The target is a DUF1292 domain-containing protein.

Target sequence: MLVGKELEMYQVQGKKVQIYLNDGSELVGMCTEFSSAYDNDPEEASITLHRPLKDGKELPWETEVMEHEIKEIKITD

Starting binder: MREFREARRRVVALFRASTEPLKLVVDYDGLRYVATGREAARNFLRDLARHVAADPEDRRVRIVVRPKRRVLLEVIILKQ

The predicted pose of the binder on its target:
């Protein structure tokens, strides 16, 4: 059973999100995939964004964000 | 450059030989990029090599191929 931040990350699949990272930067993009802690190394959830904007600048590839890196997620759909 | 061609060959061979889904994970320039599937991984590594060659900084590139919780291949490339 998913709870807390991991559940929130699971629920944003297929939606456009704005992610505030703990380092103070921001990612904006479409979340296309969720991976549970069970499937990851290190053992924490992650989500994948389709070529998101980082602080307004487009990243060229699918970008993975780990649970520990995320301060806050907002759905912007 | 020769290190990227060799890494790409090894990655593609692993994807071709695998009976389970694999994910390519690349740490580059402080970001974590991913590709799922053989064609996506092949195309990504080609594009990555071009970006690294054009990058004026000598950045570390860490290339990992993993199924679930284990690592099948890890390659670290340092640009001279």
């Amino acid at each position: 059973m998913l709870v807390g931040k991991e559940l929130e990350m699971y629920q944003v699949q297929g939606k456009k999100v704005q992610i505030y990272l703990n380092d103070g930067s921001e990612l904006v993009g479409m979340c296309t995939e969720f991976s549970s802690a069970y499937d990851n190394d290190p053992e924490e959830a992650s989500i994948t964004l389709h070529r998101p904007l980082k602080d307004g600048k487009e990243l060229p590839w699918e970008t993975e964000v780990m649970e520990h890196e995320i301060k806050e997620i907002k759905i912007t759909d | 450059m020769r290190e990227f061609r060799e890494a790409r060959r090894r990655v593609v061979a692993l994807f071709r030989a695998s009976t389970e889904p694999l994910k390519l994970v690349v740490d580059y320039d402080g970001l974590r990029y991913v590709a799922t599937g053989r064609e996506a991984a092949r195309n990504f590594l080609r594009d990555l090599a071009r970006h690294v060659a054009a990058d004026p900084e000598d950045r570390r590139v860490r290339i990992v191929v993993r199924p679930k919780r284990r690592v099948l291949l890890e390659v670290i490339i340092l640009k001279q």

Every structure and binding outcome here comes from prediction, and nothing has been measured.

In trial 1, the predicted effect of D58P/V65L on target engagement is an improvement over the starting binder. Neither position holds a steady target contact before or after, and binder R66 loses its salt bridge to target E64, so the contacts do not explain the gain. Proline may stiffen its loop, or leucine may pack better in strand 3. This variant becomes the working design.

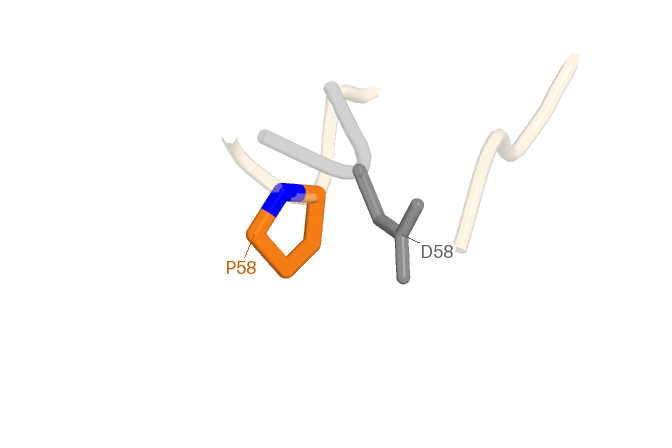
D58P, with no target residue near enough to draw; close-ups show old side chains in gray, new ones in orange and target residues in blue. The close-ups each come from a single predicted structure, whose polar contacts are dashed; the text counts only contacts that most of the models share.

With R69L/V71E in trial 2, the binder is predicted to bind less tightly than the working design. Binder R69, in a loop, forms a salt bridge with target E43, rests against target Y38 and hydrogen-bonds to its backbone. Leucine does none of this. Binder position 71 stops grazing target D41, and binder R66 and K68 lose their hold on target D39. Although binder K23 and R66 gain polar contacts elsewhere, a less positive loop region probably suits this acidic patch poorly. Neither replacement is kept.

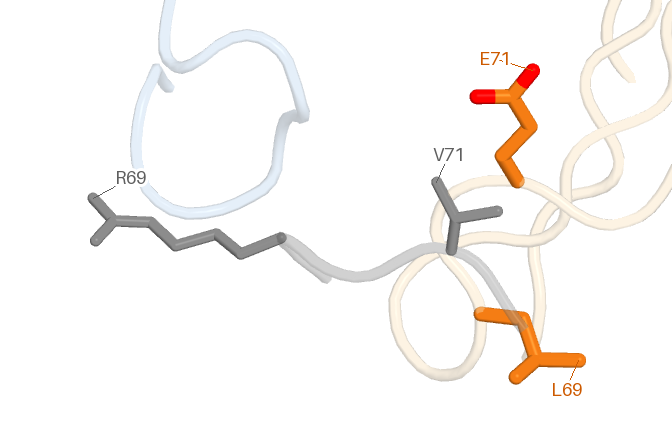
R69L/V71E, with the old binder overlaid on the new pose and no target residue near enough to draw.

If the binder is edited by D47P, as in trial 3, it is expected to bind less strongly. Binder D47, in helix 2, lies against target W61. Proline only brushes that ring, and binder Y28 loses contact with it too. Lacking a backbone NH, proline may distort the helix that cradles the tryptophan. D47 stays.

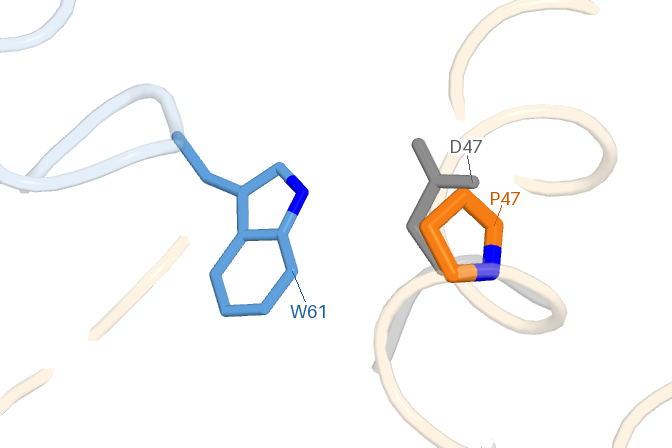
D47P beside target W61.

What happens to predicted binding with F44Y/R69W in trial 4 is that it drops sharply. Binder Y44 still meets target W61, and binder W69 still meets target Y38, but the salt bridge to target E43 and the hydrogen bonds to the target backbone at Y38 and D39 disappear. Those losses may be responsible, as may burying the new tyrosine hydroxyl. The pair is discarded.

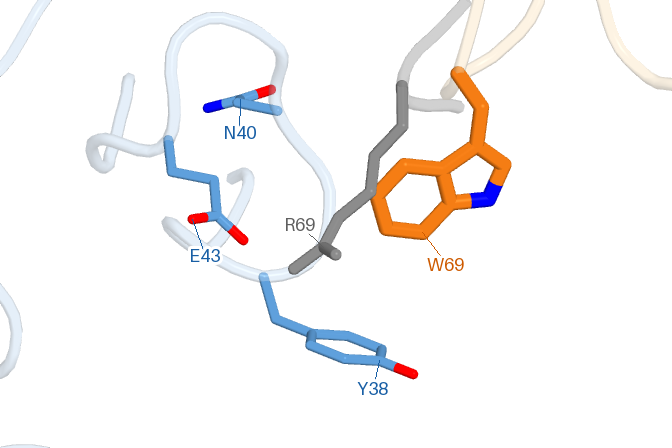
R69W with target Y38, N40 and E43.

Introduced in trial 5, L31N/N43D gives a predicted affinity that is about the same. Binder L31, on strand 2, leans on target K54 and L59. Asparagine keeps the L59 contact and hydrogen-bonds to K54, plausibly an even trade, while binder position 43 has no lasting target contact. The working design is unchanged.

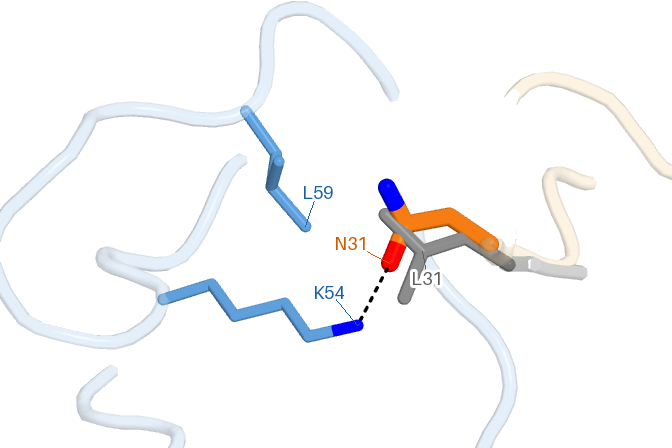
L31N with target K54 and L59.

In trial 6, the modelled effect of D47G/L48I is reduced engagement. Binder I48 still touches target W61, but glycine leaves position 47 hardly reaching it, and binder Y28 again loses the ring. As with proline, the likely cost is a less complete pocket or a less stable helix 2, though isoleucine may contribute. Both are dropped.

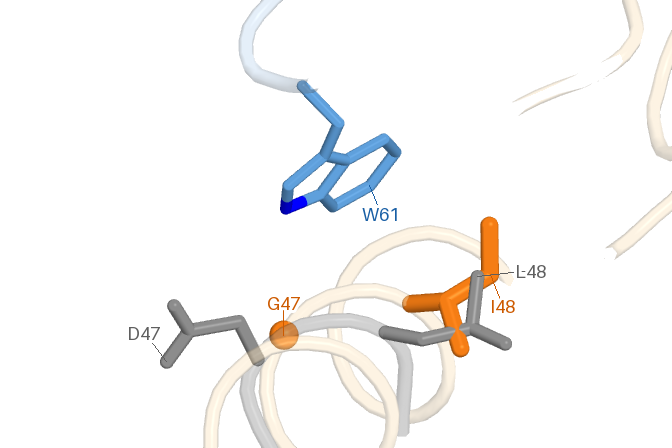
D47G/L48I around target W61.

With H51L/R66Q in trial 7, the binder is predicted to hold the target less tightly. Binder position 51 lets go of target W61, as do binder Y28 and D47. On strand 3, binder R66 hydrogen-bonds to the backbone of target D39 and touches target N40, whereas glutamine merely skims target D41. New contacts from binder Y33 and R69 apparently cannot offset the damage, and the variant is set aside.

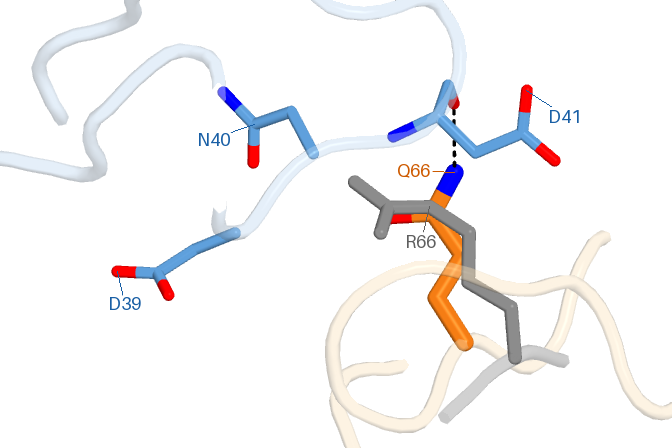
R66Q with target D39, N40 and D41.

If the binder takes R32Y/H51I, as in trial 8, it is expected to bind far less strongly. In the working design, binder R32 pairs backbones with target E64 and lies along target E64 and M66, while binder H51 flanks target W61. The variant cannot be placed reliably on the target, so its contacts offer no explanation. It is not carried forward.

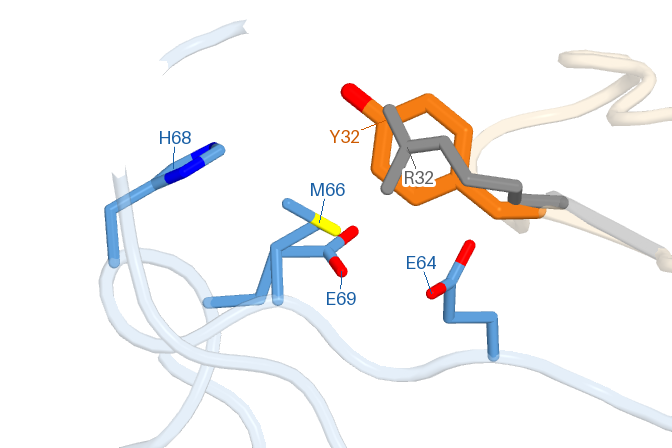
R32Y with target E64, M66, H68 and E69.

With L31S/V34E in trial 9, computed binding goes down steeply. Binder V34 sits against target E62 and E64. Glutamate keeps the backbone bond to E62 and adds a hydrogen bond to target T48, but brings negative charge close to target E33 and E64, making repulsion a likely cause. Binder S31 hydrogen-bonds to target K54 but gives up target L59, which may also matter. Neither is retained.

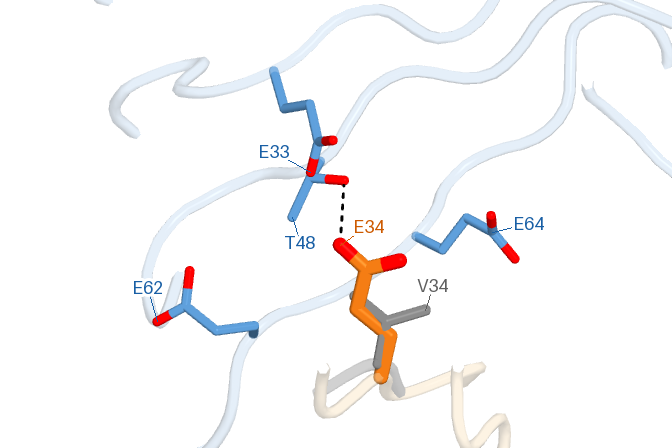
V34E among target E33, T48, E62 and E64.

Introduced in trial 10, R32Y/R69N lowers the predicted affinity. Binder Y32 preserves the arginine's contacts and also reaches target E69. Binder N69 hydrogen-bonds to the target backbone at Y38 and D39, but cannot form the salt bridge with target E43. Removing positive charge opposite an acidic surface may outweigh the added contacts. Both arginines stay.

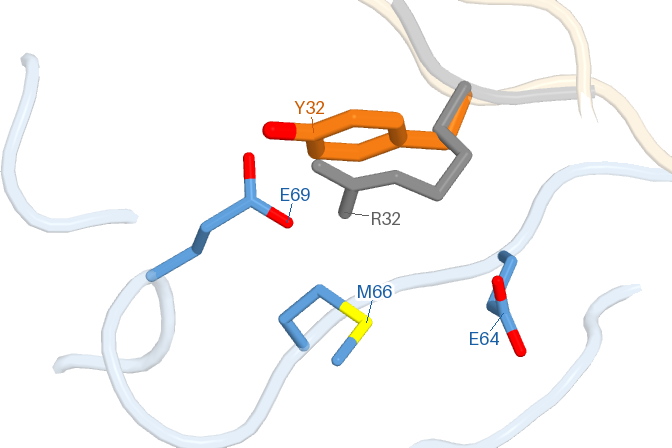
R32Y with target E64, M66 and E69.

In trial 11, the predicted effect of R32K/K68M is weaker engagement. Binder K32 keeps the same contacts with target E64 and M66. In the loop, binder M68 rests on target Y38 and D39 but lacks the lysine's salt bridge to D39. That is the more visible loss, though the trial does not isolate it. The pair is not adopted.

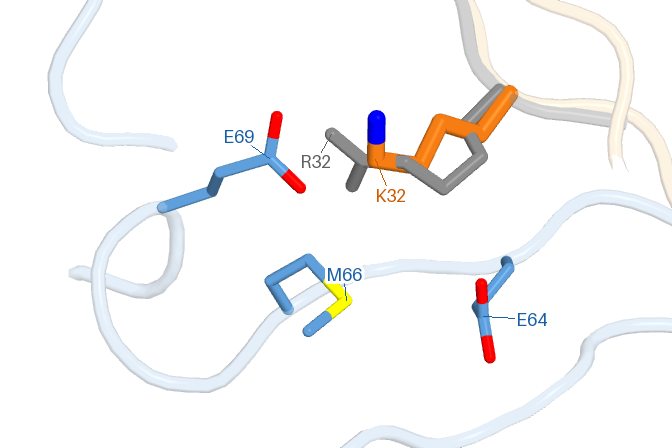
R32K with target E64, M66 and E69.

With Y33L in trial 12, the modelled binder binds far less tightly. Binder Y33, on strand 2, spans target L59, W61 and T63. Leucine reaches only W61, and binder D47 loses its contact with that residue. The broad aromatic ring seems to cover this surface in a way a smaller, branched side chain cannot. Y33 remains.

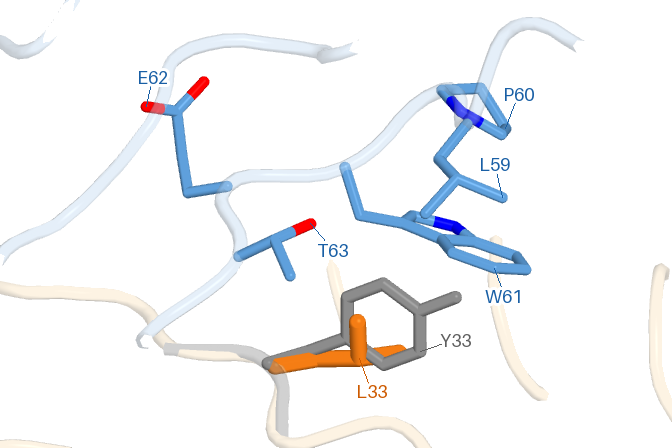
Y33L with target L59, P60, W61, E62 and T63.

If the binder carries R46Q/R70K, as in trial 13, it is expected to bind about as strongly. Neither position, in helix 2 and strand 4 respectively, engages the target steadily before or after. Binder R66 loses its hydrogen bond to the backbone of target D39 at little apparent cost. The working design stands.

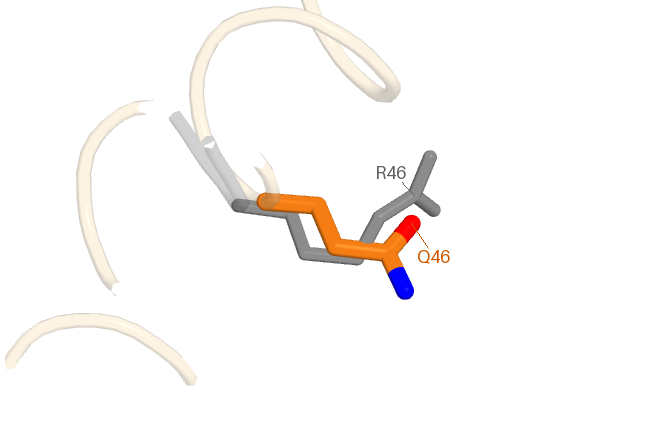
R46Q, with no target residue near enough to draw.

What happens to predicted binding with R46I in trial 14 is that it goes up. Isoleucine, like arginine, makes no stable target contact here, so the interface does not explain the result. Glutamine also removes the charge, yet brings no gain alongside R70K, which hints at something particular to isoleucine, perhaps packing within the binder. R46I joins the working design.

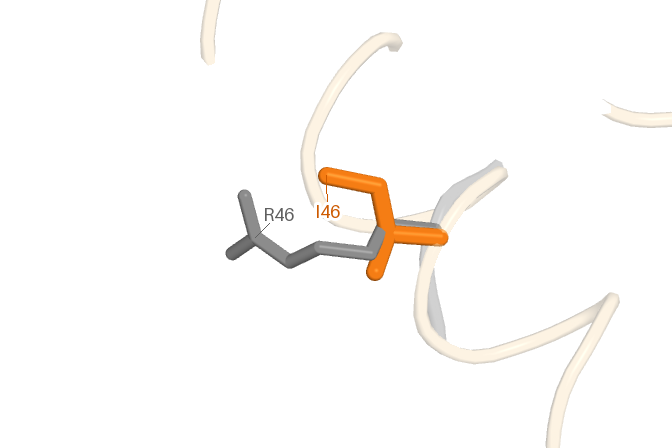
R46I, with no target residue near enough to draw.

Introduced in trial 15, L31D/H51M compromises the computed affinity. Binder D31 forms a salt bridge with target K54 and stays against target L59, while binder M51 touches target P60 and W61 as histidine does. These contacts do not account for the decline. Stripping water from the aspartate or losing the rigid histidine ring could be costly. Neither replacement is kept.

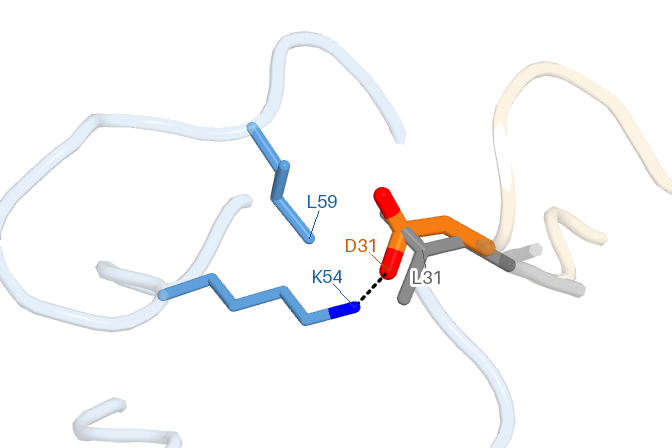
L31D with target K54 and L59.

In trial 16, the predicted effect of L31N/P67R is improved engagement. Binder N31 again trades packing against target K54 for a hydrogen bond and retains target L59. Binder position 67 has no steady target contact either way, but its neighbor R66 now touches and hydrogen-bonds to target N40. Since L31N is neutral alongside N43D, P67R may help by freeing strand 3 or adding positive charge, though neither is tested alone. Both enter the working design.

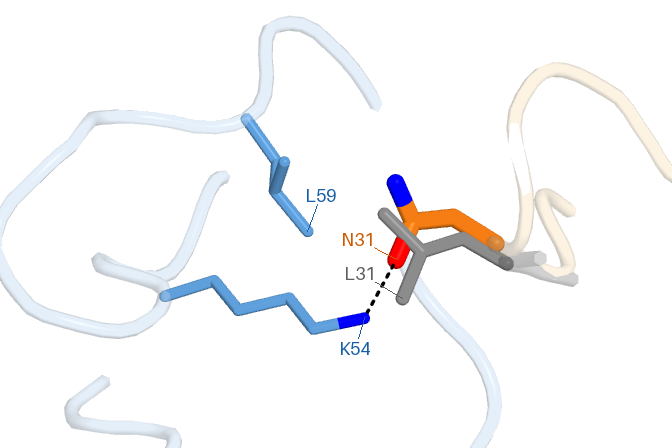
L31N with target K54 and L59.

With K23N in trial 17, the binder is predicted to bind far less tightly. Binder K23, on strand 1, forms a salt bridge with target E64, while the shorter, neutral asparagine finds no steady partner. Binder R66 also loses target D39 and N40, and new hydrogen bonds from binder R69 to the target backbone do not compensate. The lysine probably helps anchor this side of the interface, and it stays.

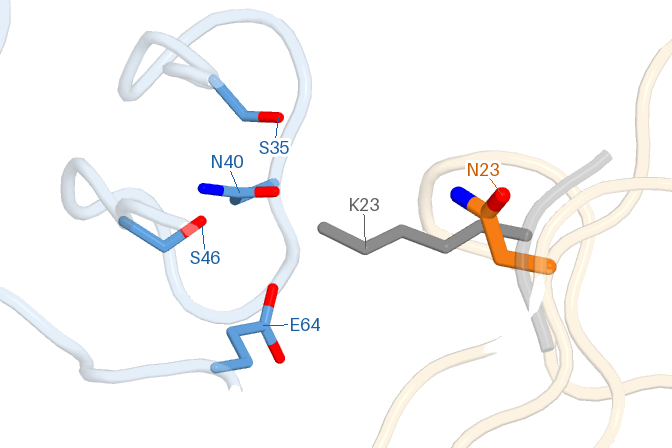
K23N with target S35, N40, S46 and E64.

The best design overall carries L31N/R46I/D58P/V65L/P67R. It is predicted to bind far better than the start, and its interface is modelled with confidence.

Final binder: MREFREARRRVVALFRASTEPLKLVVDYDGNRYVATGREAARNFLIDLARHVAADPEPRRVRIVLRRKRRVLLEVIILKQ

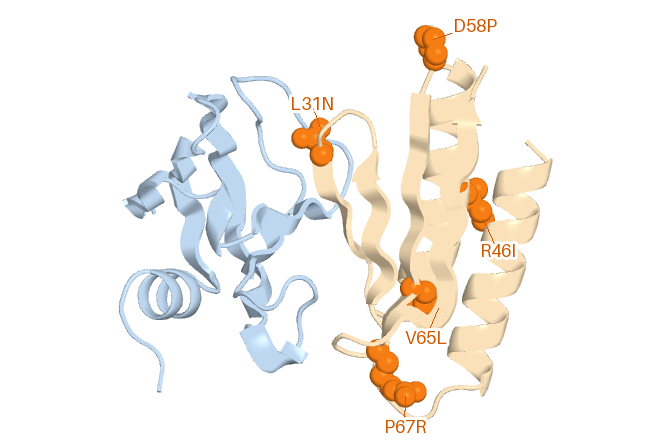
The final complex, with the target in pale blue, the binder in pale orange and side chains that differ from the start as orange spheres.

The predictions favor a binder whose strand 2 pairs, through positions 32 and 34, with the backbone of target E64 and E62. Target W61 is best enclosed by binder Y28, Y33, F44, D47, L48 and H51, with the clearest evidence for an aromatic ring at 33 and a helix-compatible side chain that reaches the tryptophan at 47. Binder position 31 accepts leucine or asparagine, each touching target K54 and L59.

The target's acidic surface favors long, positive side chains: binder K23 for target E64, and binder R66, K68 and R69 for the target stretch from Y38 to E43. Variants that remove these charges, put an acid at binder position 34, shrink Y33, or place proline or glycine at 47 all fare worse, though several carry a second replacement. Every predicted gain includes a replacement with no steady target contact, so the predictions favor preserving these anchors and varying the scaffold around them.